Designing a minibinder for a HEPN domain-containing protein

How does a small protein grip a surface where oily and charged side chains lie side by side? Covering the oily groups frees them from water, but covering a charge is costly unless it finds a partner. This is the problem posed by a largely helical site on our target, a HEPN domain-containing protein from Sulfolobaceae.

Target sequence: MREKVVWERDIRKYGELRVEESIDEALIAIELLRQGKFRNSAVRAFLAFKAFVSGIISINHLSFSSNLEEKERKFFYKIGFTAPSNRLLYYASILEKDLPGITDLAKQAMSLHVFSYVGYDRAGEYSPITSKEDAKKWILDFIIALANFIIKVNERGKEILKEIEEVKKEK

Starting binder, 71 residues: MEEEIKELAKELNPEAREQFLEAVEAIKSADYEEQAYIINFVYRVGWESDMDEETKKKYWKVVFAIVDELF

Computed backbone of the complex, before any changes:
């Protein structure tokens, strides 16, 4: 009883902090984009998405976990609420009903993750991004889409869109 | 990461510092099950410690980096 009650309180508070972290990571990704550090920006954009998913499933853990089979529910309360990279697509698919489009965004996040490791790959063997122009546009579009999800649960997400507008004006 | 942990530890109050450093050391030799338990302990250190707002922000940034590296 005592351990379970403390755990449930901590997981929701954890989720709230992760949503805030998703905003902070997104803002860092934008700043790196302004500096032309596109691989570093992609790392931060991926982490922002991961933090958002972790945040939302933790805040709504009762509703979210009710969609999991027993083994996956046990895994969720053990560590799955942190949104491990190998669960992002699965968790996004569960969230899709409430957050239409998040599965497609999760696929984009996984591609940005690959880009951050591999860099540019003109042949497309290891990375889906072949040029600087493609990287900048893709990262901006990704962060905009993420911000629109974040805003639904934390109005500070509007700061992300504001910073993107500033980046666009600097052209 | 190691550098960020060292810098954070210098800014923590003594109780939080000892608890945080013990957890970080324990996590190095822990299996997946123990790592999850240790991470939950680290959350409680963050919740219950008497830290100012700026130090709390630094604390949570380091904790999330550790979590994202492990999982």
């Amino acid at each position: 009883m005592r351990e379970k009650v403390v755990w449930e309180r901590d997981i929701r508070k954890y989720g709230e902090l992760r949503v805030e972290e998703s905003i902070d990571e997104a803002l860092i990704a934008i700043e790196l984009l302004r500096q032309g550090k596109f691989r570093n920006s992609a790392v931060r954009a991926f982490l922002a998405f991961k933090a958002f998913v972790s945040g939302i499933i933790s805040i709504n853990h009762l509703s979210f976990s009710s969609n999991l089979e027993e083994k996956e529910r046990k895994f969720f309360y053990k560590i799955g609420f942190t949104a491990p990279s190998n669960r992002l697509l699965y968790y996004a698919s569960i969230l899709e009903k409430d957050l239409p489009g998040i599965t497609d965004l999760a696929k984009q996040a996984m591609s940005l993750h690959v880009f951050s490791y591999v860099g540019y790959d003109r042949a497309g063997e290891y990375s889906p991004i072949t040029s600087k122009e493609d990287a900048k546009k893709w990262i901006l579009d990704f962060i905009i889409a993420l911000a629109n999800f974040i805003i639904k649960v934390n109005e500070r997400g509007k700061e992300i869109l504001k910073e993107i507008e500033e980046v666009k004006k600097e052209k | 990461m190691e550098e960020e942990i060292k810098e954070l530890a210098k800014e923590l109050n003594p109780e939080a510092r000892e608890q945080f450093l013990e957890a970080v050391e324990a996590i190095k030799s822990a299996d997946y099950e123990e790592q999850a338990y240790i991470i939950n302990f680290v959350y409680r250190v963050g919740w219950e410690s008497d830290m100012d707002e700026e130090t709390k922000k630094k604390y949570w940034k380091v904790v999330f980096a550790i979590v994202d590296e492990l999982f």

The structures and binding effects described here may be plausible, but all are computed, not measured. Each trial is compared with the parent sequence, the best design so far, and its mutations are kept only if they improve on it.

1. What does Tyr43Val do in helix 3 of the starting binder, which has no reliable modelled position on the target? It is computed to be strongly favorable and enters the parent sequence. The binder now has a defined pose, with Val43 against the target's Tyr14. A compact side chain probably fits where the tyrosine ring cannot.

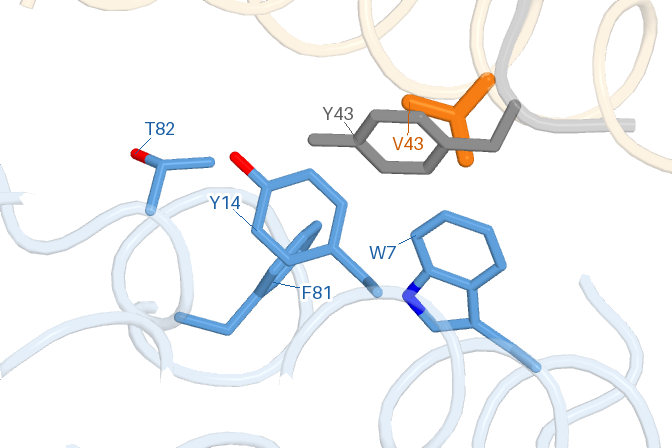
Tyr43Val is shown with the old side chain gray, the new one orange, and target residues Trp7, Tyr14, Phe81 and Thr82 blue. Each close-up shows one of several predicted models, with close polar atoms joined by dashes; some don't hold up in repeat predictions, and the text doesn't count them.

2. The binder's Trp60, in helix 4, rests on the target's Leu17; what follows from Trp60Phe? The mutation is computed to be unfavorable. Phe60 still meets Leu17, the binder's Trp47 joins it there, and the binder's Asp68 gains a salt bridge to target Lys50. These contacts do not explain the setback.

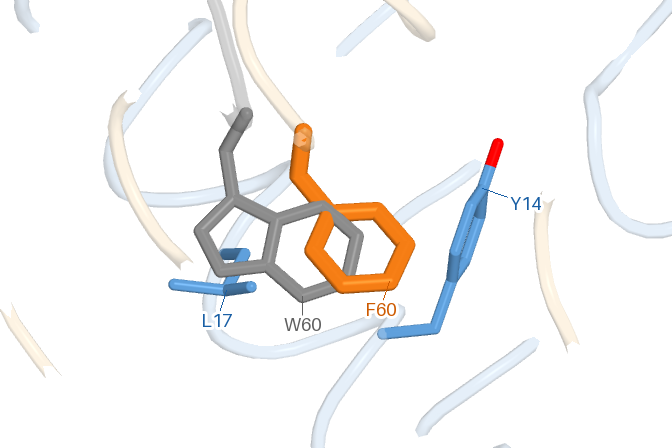
Trp60Phe is shown beside target Tyr14 and Leu17.

3. The binder's terminal Phe71 lies against target Ile79 and Pro84, while its backbone hydrogen-bonds to target Lys50 and Ser85. How does Phe71Gln fare? It is computed to be highly unfavorable. Gln71 only grazes Lys50, Pro84 and Ser85, suggesting that the ring both covers a nonpolar patch and positions the backbone for hydrogen bonding.

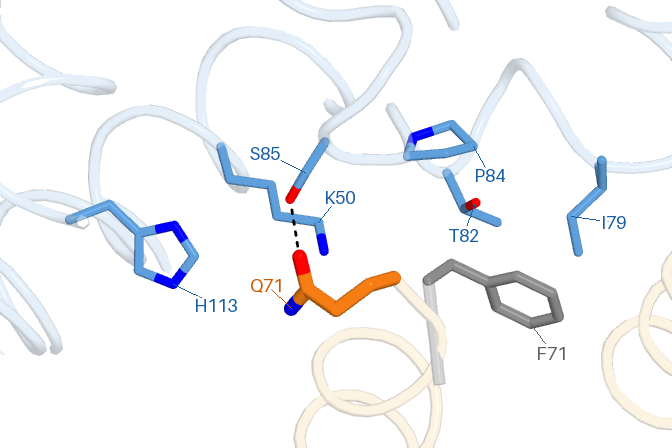
Phe71Gln appears among target Lys50, Ile79, Pro84 and Ser85.

4. What about Phe64Gln, at a helix 4 position that contacts target Tyr14, Leu17, Arg18 and Glu21? The change is computed to be very unfavorable, leaving no dependable pose. Glutamine could hydrogen-bond with the charged groups, but it presumably cannot replace a flat ring lying against the carbon portions of these side chains.

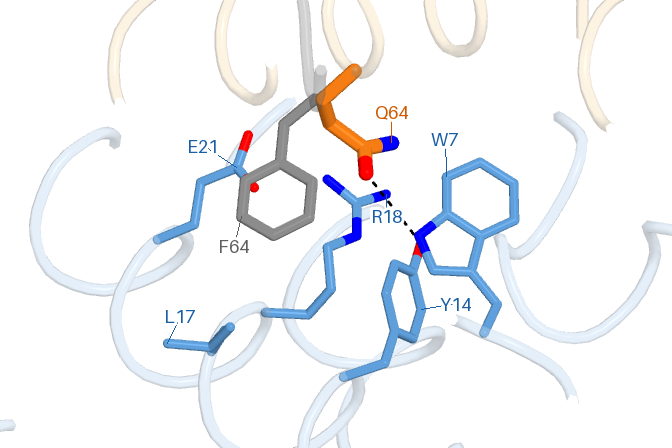
Phe64Gln is drawn with target Tyr14, Leu17, Arg18 and Glu21.

5. And Phe64Tyr, which adds a hydroxyl to the ring touching those same target residues? This too is computed to be strongly unfavorable, and the binder can no longer be placed with confidence. The hydroxyl may lack room, or be buried without a partner.

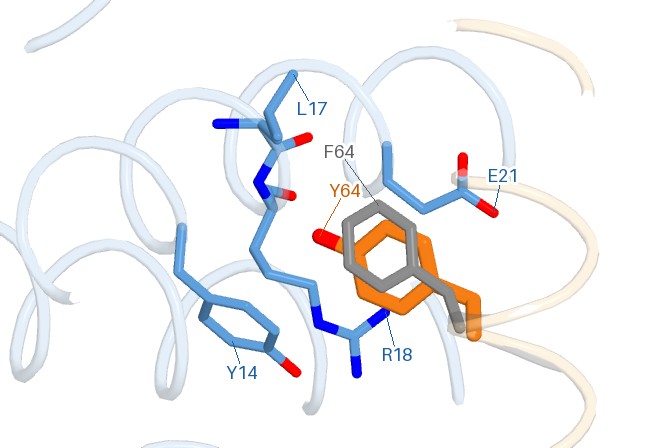
Phe64Tyr is overlaid on the parent's pose, with target Tyr14, Leu17, Arg18 and Glu21.

6. In helix 3, the binder's Asn40 touches target Trp7 and hydrogen-bonds to the backbone of target Lys78. What does Asn40Leu do? It is computed to be favorable and joins Val43 in the parent sequence. Leu40 nestles among target Trp7, Asp10, Ile11, Tyr14 and Phe81. Nearby contacts shift: the binder's Ala36 now bonds to the Lys78 backbone, while it and binder Ile39 leave target Ile79. Filling a mostly hydrophobic hollow seems worth more than the asparagine's hydrogen bond.

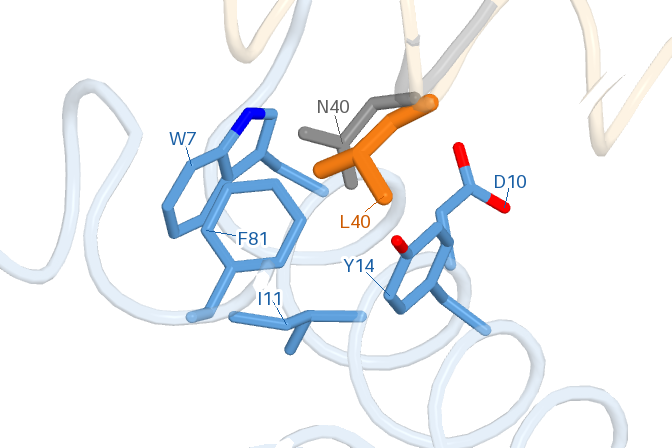
Asn40Leu is shown with target Trp7, Asp10, Ile11, Tyr14 and Phe81, the earlier binder overlaid on the variant's pose.

7. Since the binder's Phe64 touches target Arg18 as well as Tyr14, Leu17 and Glu21, what would an acid do there, as in Phe64Glu? The result is computed to be highly unfavorable, with no trustworthy pose. Any attraction to Arg18 is probably outweighed by lost packing and the nearby negative charge of Glu21.

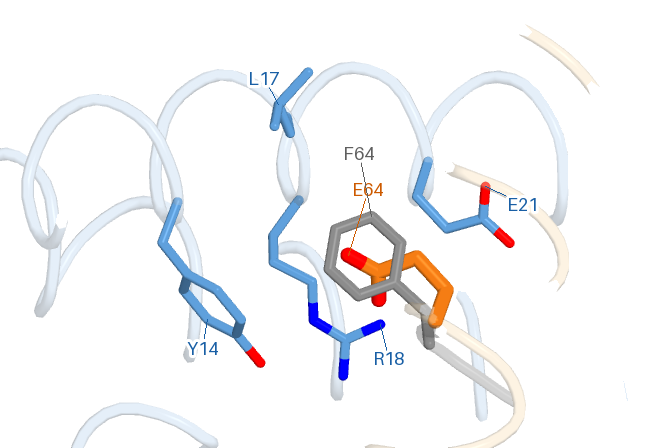
Phe64Glu is superimposed on the parent's pose near target Tyr14, Leu17, Arg18 and Glu21.

8. In binder helix 3, Gln35 contacts target Ile79, and Trp47 covers target Lys13 and Leu17. How does Gln35Glu + Trp47Met compare? The pair is computed to be very unfavorable. Met47 keeps both partners, but Glu35 only brushes target Lys78 and Ile79. The binder's Val43 also leaves target Tyr14, and Phe71 loses its bond to target Lys50. The new charge, the missing ring or both could be responsible.

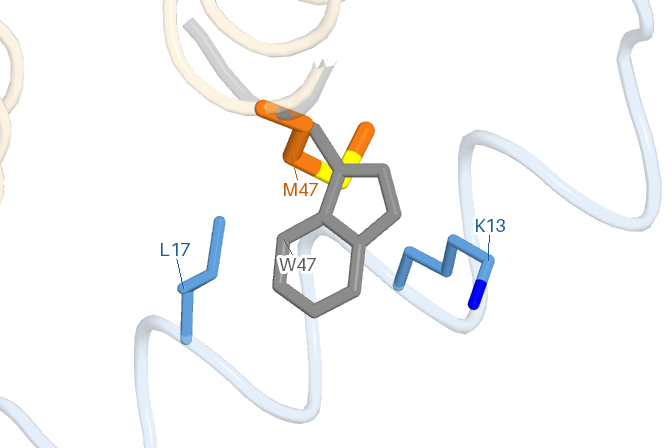
Trp47Met is shown with target Lys13 and Leu17.

9. What if the binder residue against target Ile79 changes alone, through Gln35Val? This is computed to be unfavorable. Val35 still touches Ile79, but binder contacts elsewhere lapse: Leu40 with target Tyr14, Trp47 with target Leu17, and Phe71 with target Lys50. Valine suits helices less well than glutamine and may subtly shift how the binder sits.

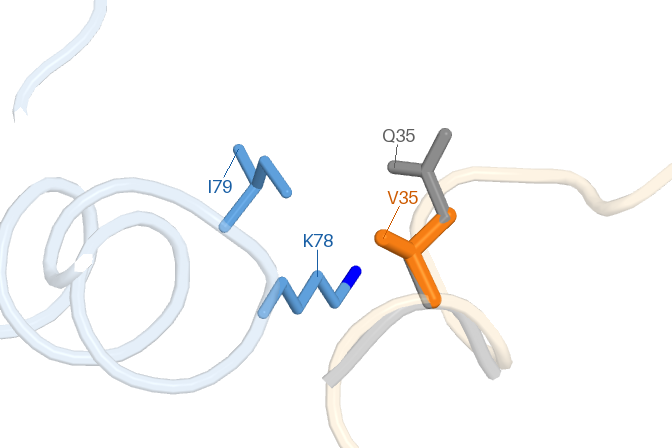
Gln35Val appears beside target Lys78 and Ile79.

10. The binder's Tyr32, in helix 3, scarcely reaches target Lys78, while Phe64 meets target Tyr14, Leu17, Arg18 and Glu21. What comes of Tyr32Thr + Phe64Ala? The combination is computed to be strongly unfavorable, and no reliable complex emerges. Removing the Phe64 ring is a likely cause given the earlier trials, though the two effects cannot be separated.

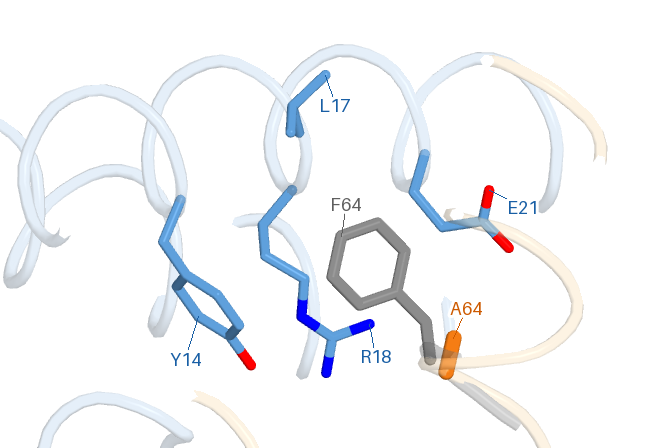
Phe64Ala is laid over the parent's pose, with target Tyr14, Leu17, Arg18 and Glu21.

11. How does the same target patch receive Phe64Asp, which replaces the binder's ring with a short acid? It is computed to be very unfavorable, and the pose becomes uncertain. Aspartate offers little nonpolar surface and is costly to remove from water, which probably makes it a poor match.

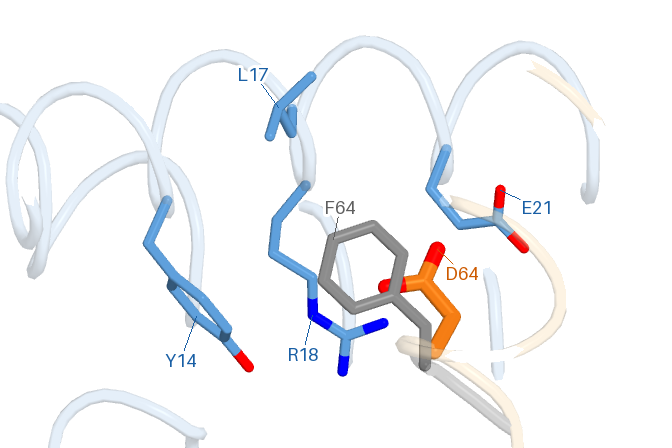
Phe64Asp is placed on the parent's pose among target Tyr14, Leu17, Arg18 and Glu21.

12. In binder helix 3, Glu33 forms a salt bridge with target Lys78, while Ala36 touches target Lys78 and Phe81 and bonds to the Lys78 backbone. What does Glu33Asp + Ala36Lys bring? Together they are computed to be unfavorable. Those interactions persist, and Lys36 also reaches target Tyr77, but the binder's Trp47 leaves target Leu17. A long, positive side chain beside Lys78 may be awkward, though the shorter acid could also contribute.

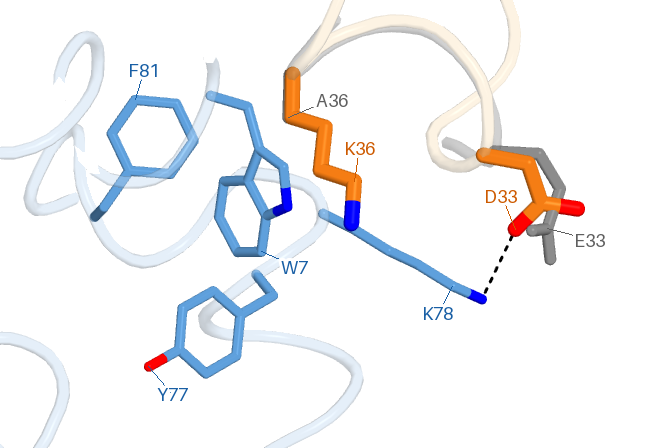
Glu33Asp + Ala36Lys is drawn with target Trp7, Tyr77, Lys78 and Phe81.

13. The binder's Leu40 sits among target Trp7, Asp10, Ile11, Tyr14 and Phe81; what happens with Leu40Phe? The exchange is computed to be roughly neutral, so leucine stays. Phe40 keeps the same neighbors. The binder gains packing on Trp7 and Phe81 elsewhere, but its Val43 leaves Tyr14 and its Lys61 approaches the target's like-charged Arg44. The hollow appears to accept either hydrophobic side chain.

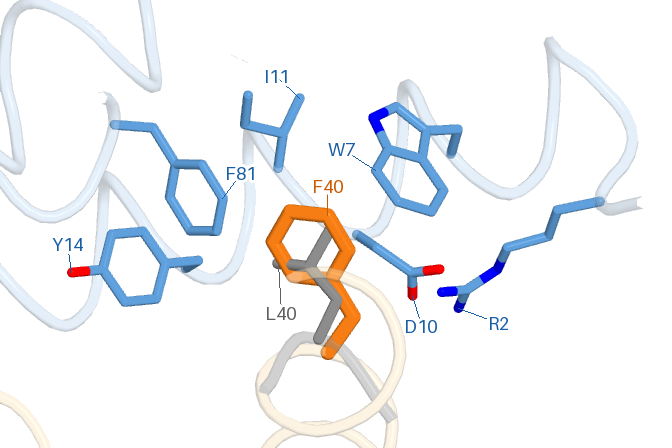
Leu40Phe is shown among target Trp7, Asp10, Ile11, Tyr14 and Phe81.

14. What does Ala36Leu do where the binder's alanine meets target Lys78 and Phe81? The mutation is computed to be unfavorable. Leu36 touches both, but its backbone hydrogen bond to Lys78 is gone, as is the bond from binder Phe71 to target Lys50. Extra bulk may prop the helix away from the target.

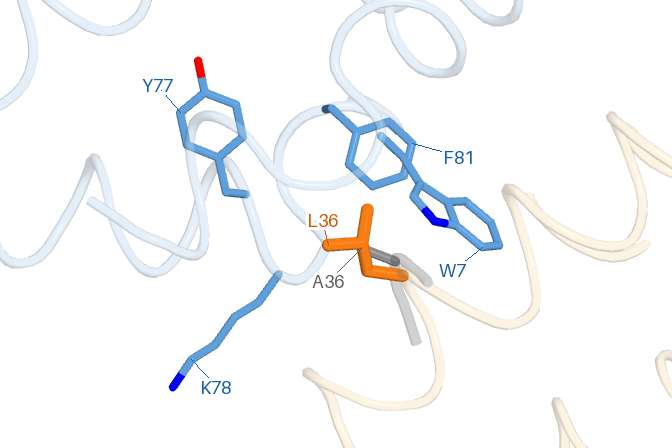
Ala36Leu appears with target Trp7, Tyr77, Lys78 and Phe81.

15. Asp68, in binder helix 4, forms a salt bridge with target Arg18 and touches target Leu47. How does Asp68Tyr fare? It is computed to be highly unfavorable, with no convincing placement of the binder. Tyrosine gives up the charge pairing and may also be too large for the space.

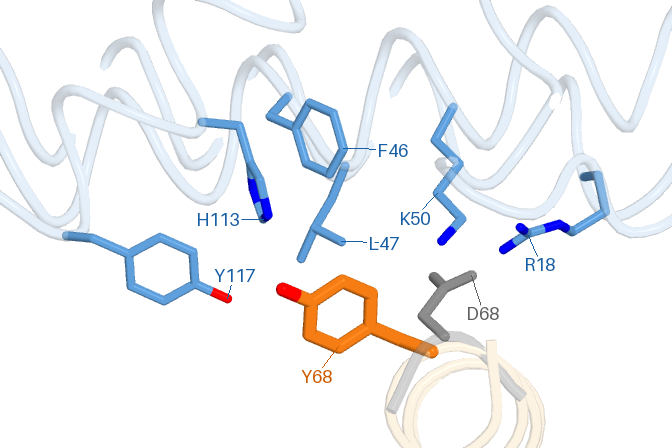
Asp68Tyr is drawn with target Arg18, Leu47, Lys50 and their neighbors.

16. With binder Leu40 in the hollow around target Trp7 and Tyr14, and binder Trp60 on target Leu17, what does Leu40Phe + Trp60Lys do? The pair is computed to be unfavorable. Both positions keep their partners, and Lys60 adds a salt bridge to target Glu20, but binder Val43 leaves Tyr14 and Phe71 loses its bond to target Lys50. Since Leu40Phe alone changes little, Trp60Lys is the likelier cause. As phenylalanine also falls short there, the broad tryptophan ring may matter.

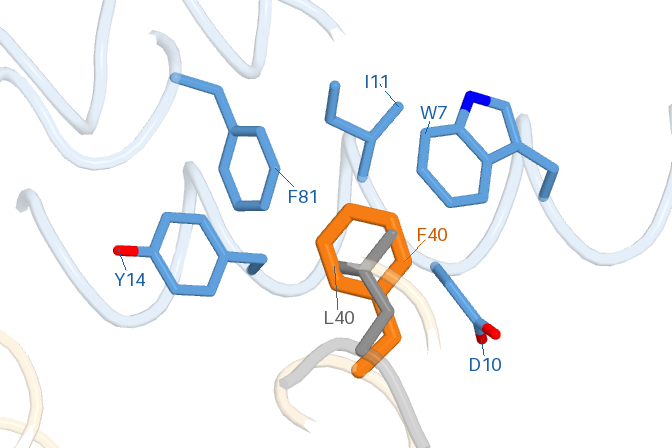
Leu40Phe is seen against target Trp7, Asp10, Ile11, Tyr14 and Phe81.

17. In binder helix 3, Ala36 contacts target Lys78 and Phe81, whereas Val42 has no consistent partner on the target. What follows from Ala36Gly + Val42Leu? The pair is computed to be strongly favorable, and both are kept. Gly36 only skims target Lys78, Ile79 and Phe81, and Leu42 makes no lasting target contact. The binder's Asp68 gains a salt bridge to target Lys50, while Trp47 leaves target Leu17. Glycine may let the helix settle differently, or leucine may steady the binder's fold, but neither can be credited alone.

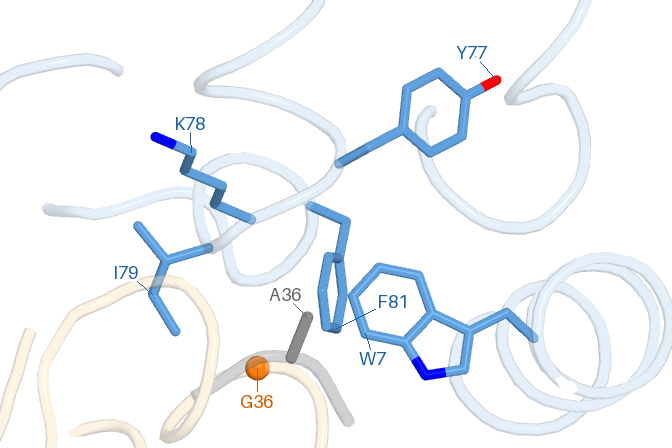
Ala36Gly is shown with target Trp7, Tyr77, Lys78, Ile79 and Phe81.

The best design overall carries Ala36Gly + Asn40Leu + Val42Leu + Tyr43Val. It ranks far above the start in the predictions, and its interface is modelled with confidence.

Final sequence: MEEEIKELAKELNPEAREQFLEAVEAIKSADYEEQGYIILFLVRVGWESDMDEETKKKYWKVVFAIVDELF

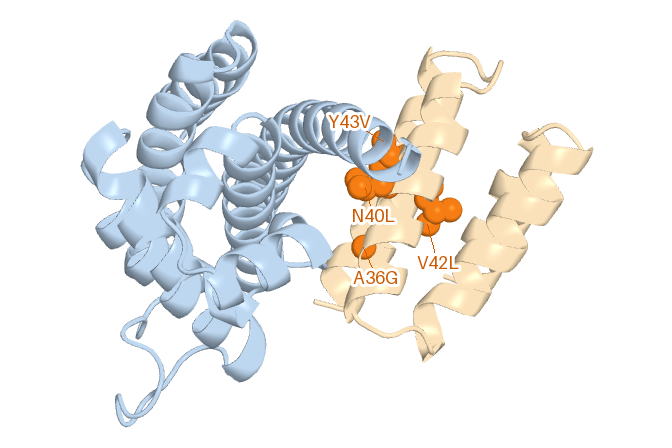
The whole final complex is shown with the target pale blue, the binder pale orange, and side chains that differ from the start as orange spheres.

So what does this target want from a binder? Along helix 3, the predictions favor a compact hydrophobic residue at 43, against target Tyr14, and leucine or phenylalanine at 40, among target Trp7, Tyr14 and Phe81. They also favor a small residue at 36, with glycine doing best when accompanied by Leu42. In the final model, binder Arg44 pairs with target Asp10, and binder Trp47 covers target Lys13.

From helix 4 to the binder's end, they favor tryptophan at 60 on target Leu17, phenylalanine at 64 among target Tyr14, Leu17, Arg18 and Glu21, aspartate at 68 paired with target Arg18 and Lys50, and phenylalanine at 71 on target Ile79 and Pro84. They argue against bulk at 36, tyrosine at 43 or 68, valine at 35 and glutamine at 71, and against every replacement tried for Phe64, even one that adds only a hydroxyl.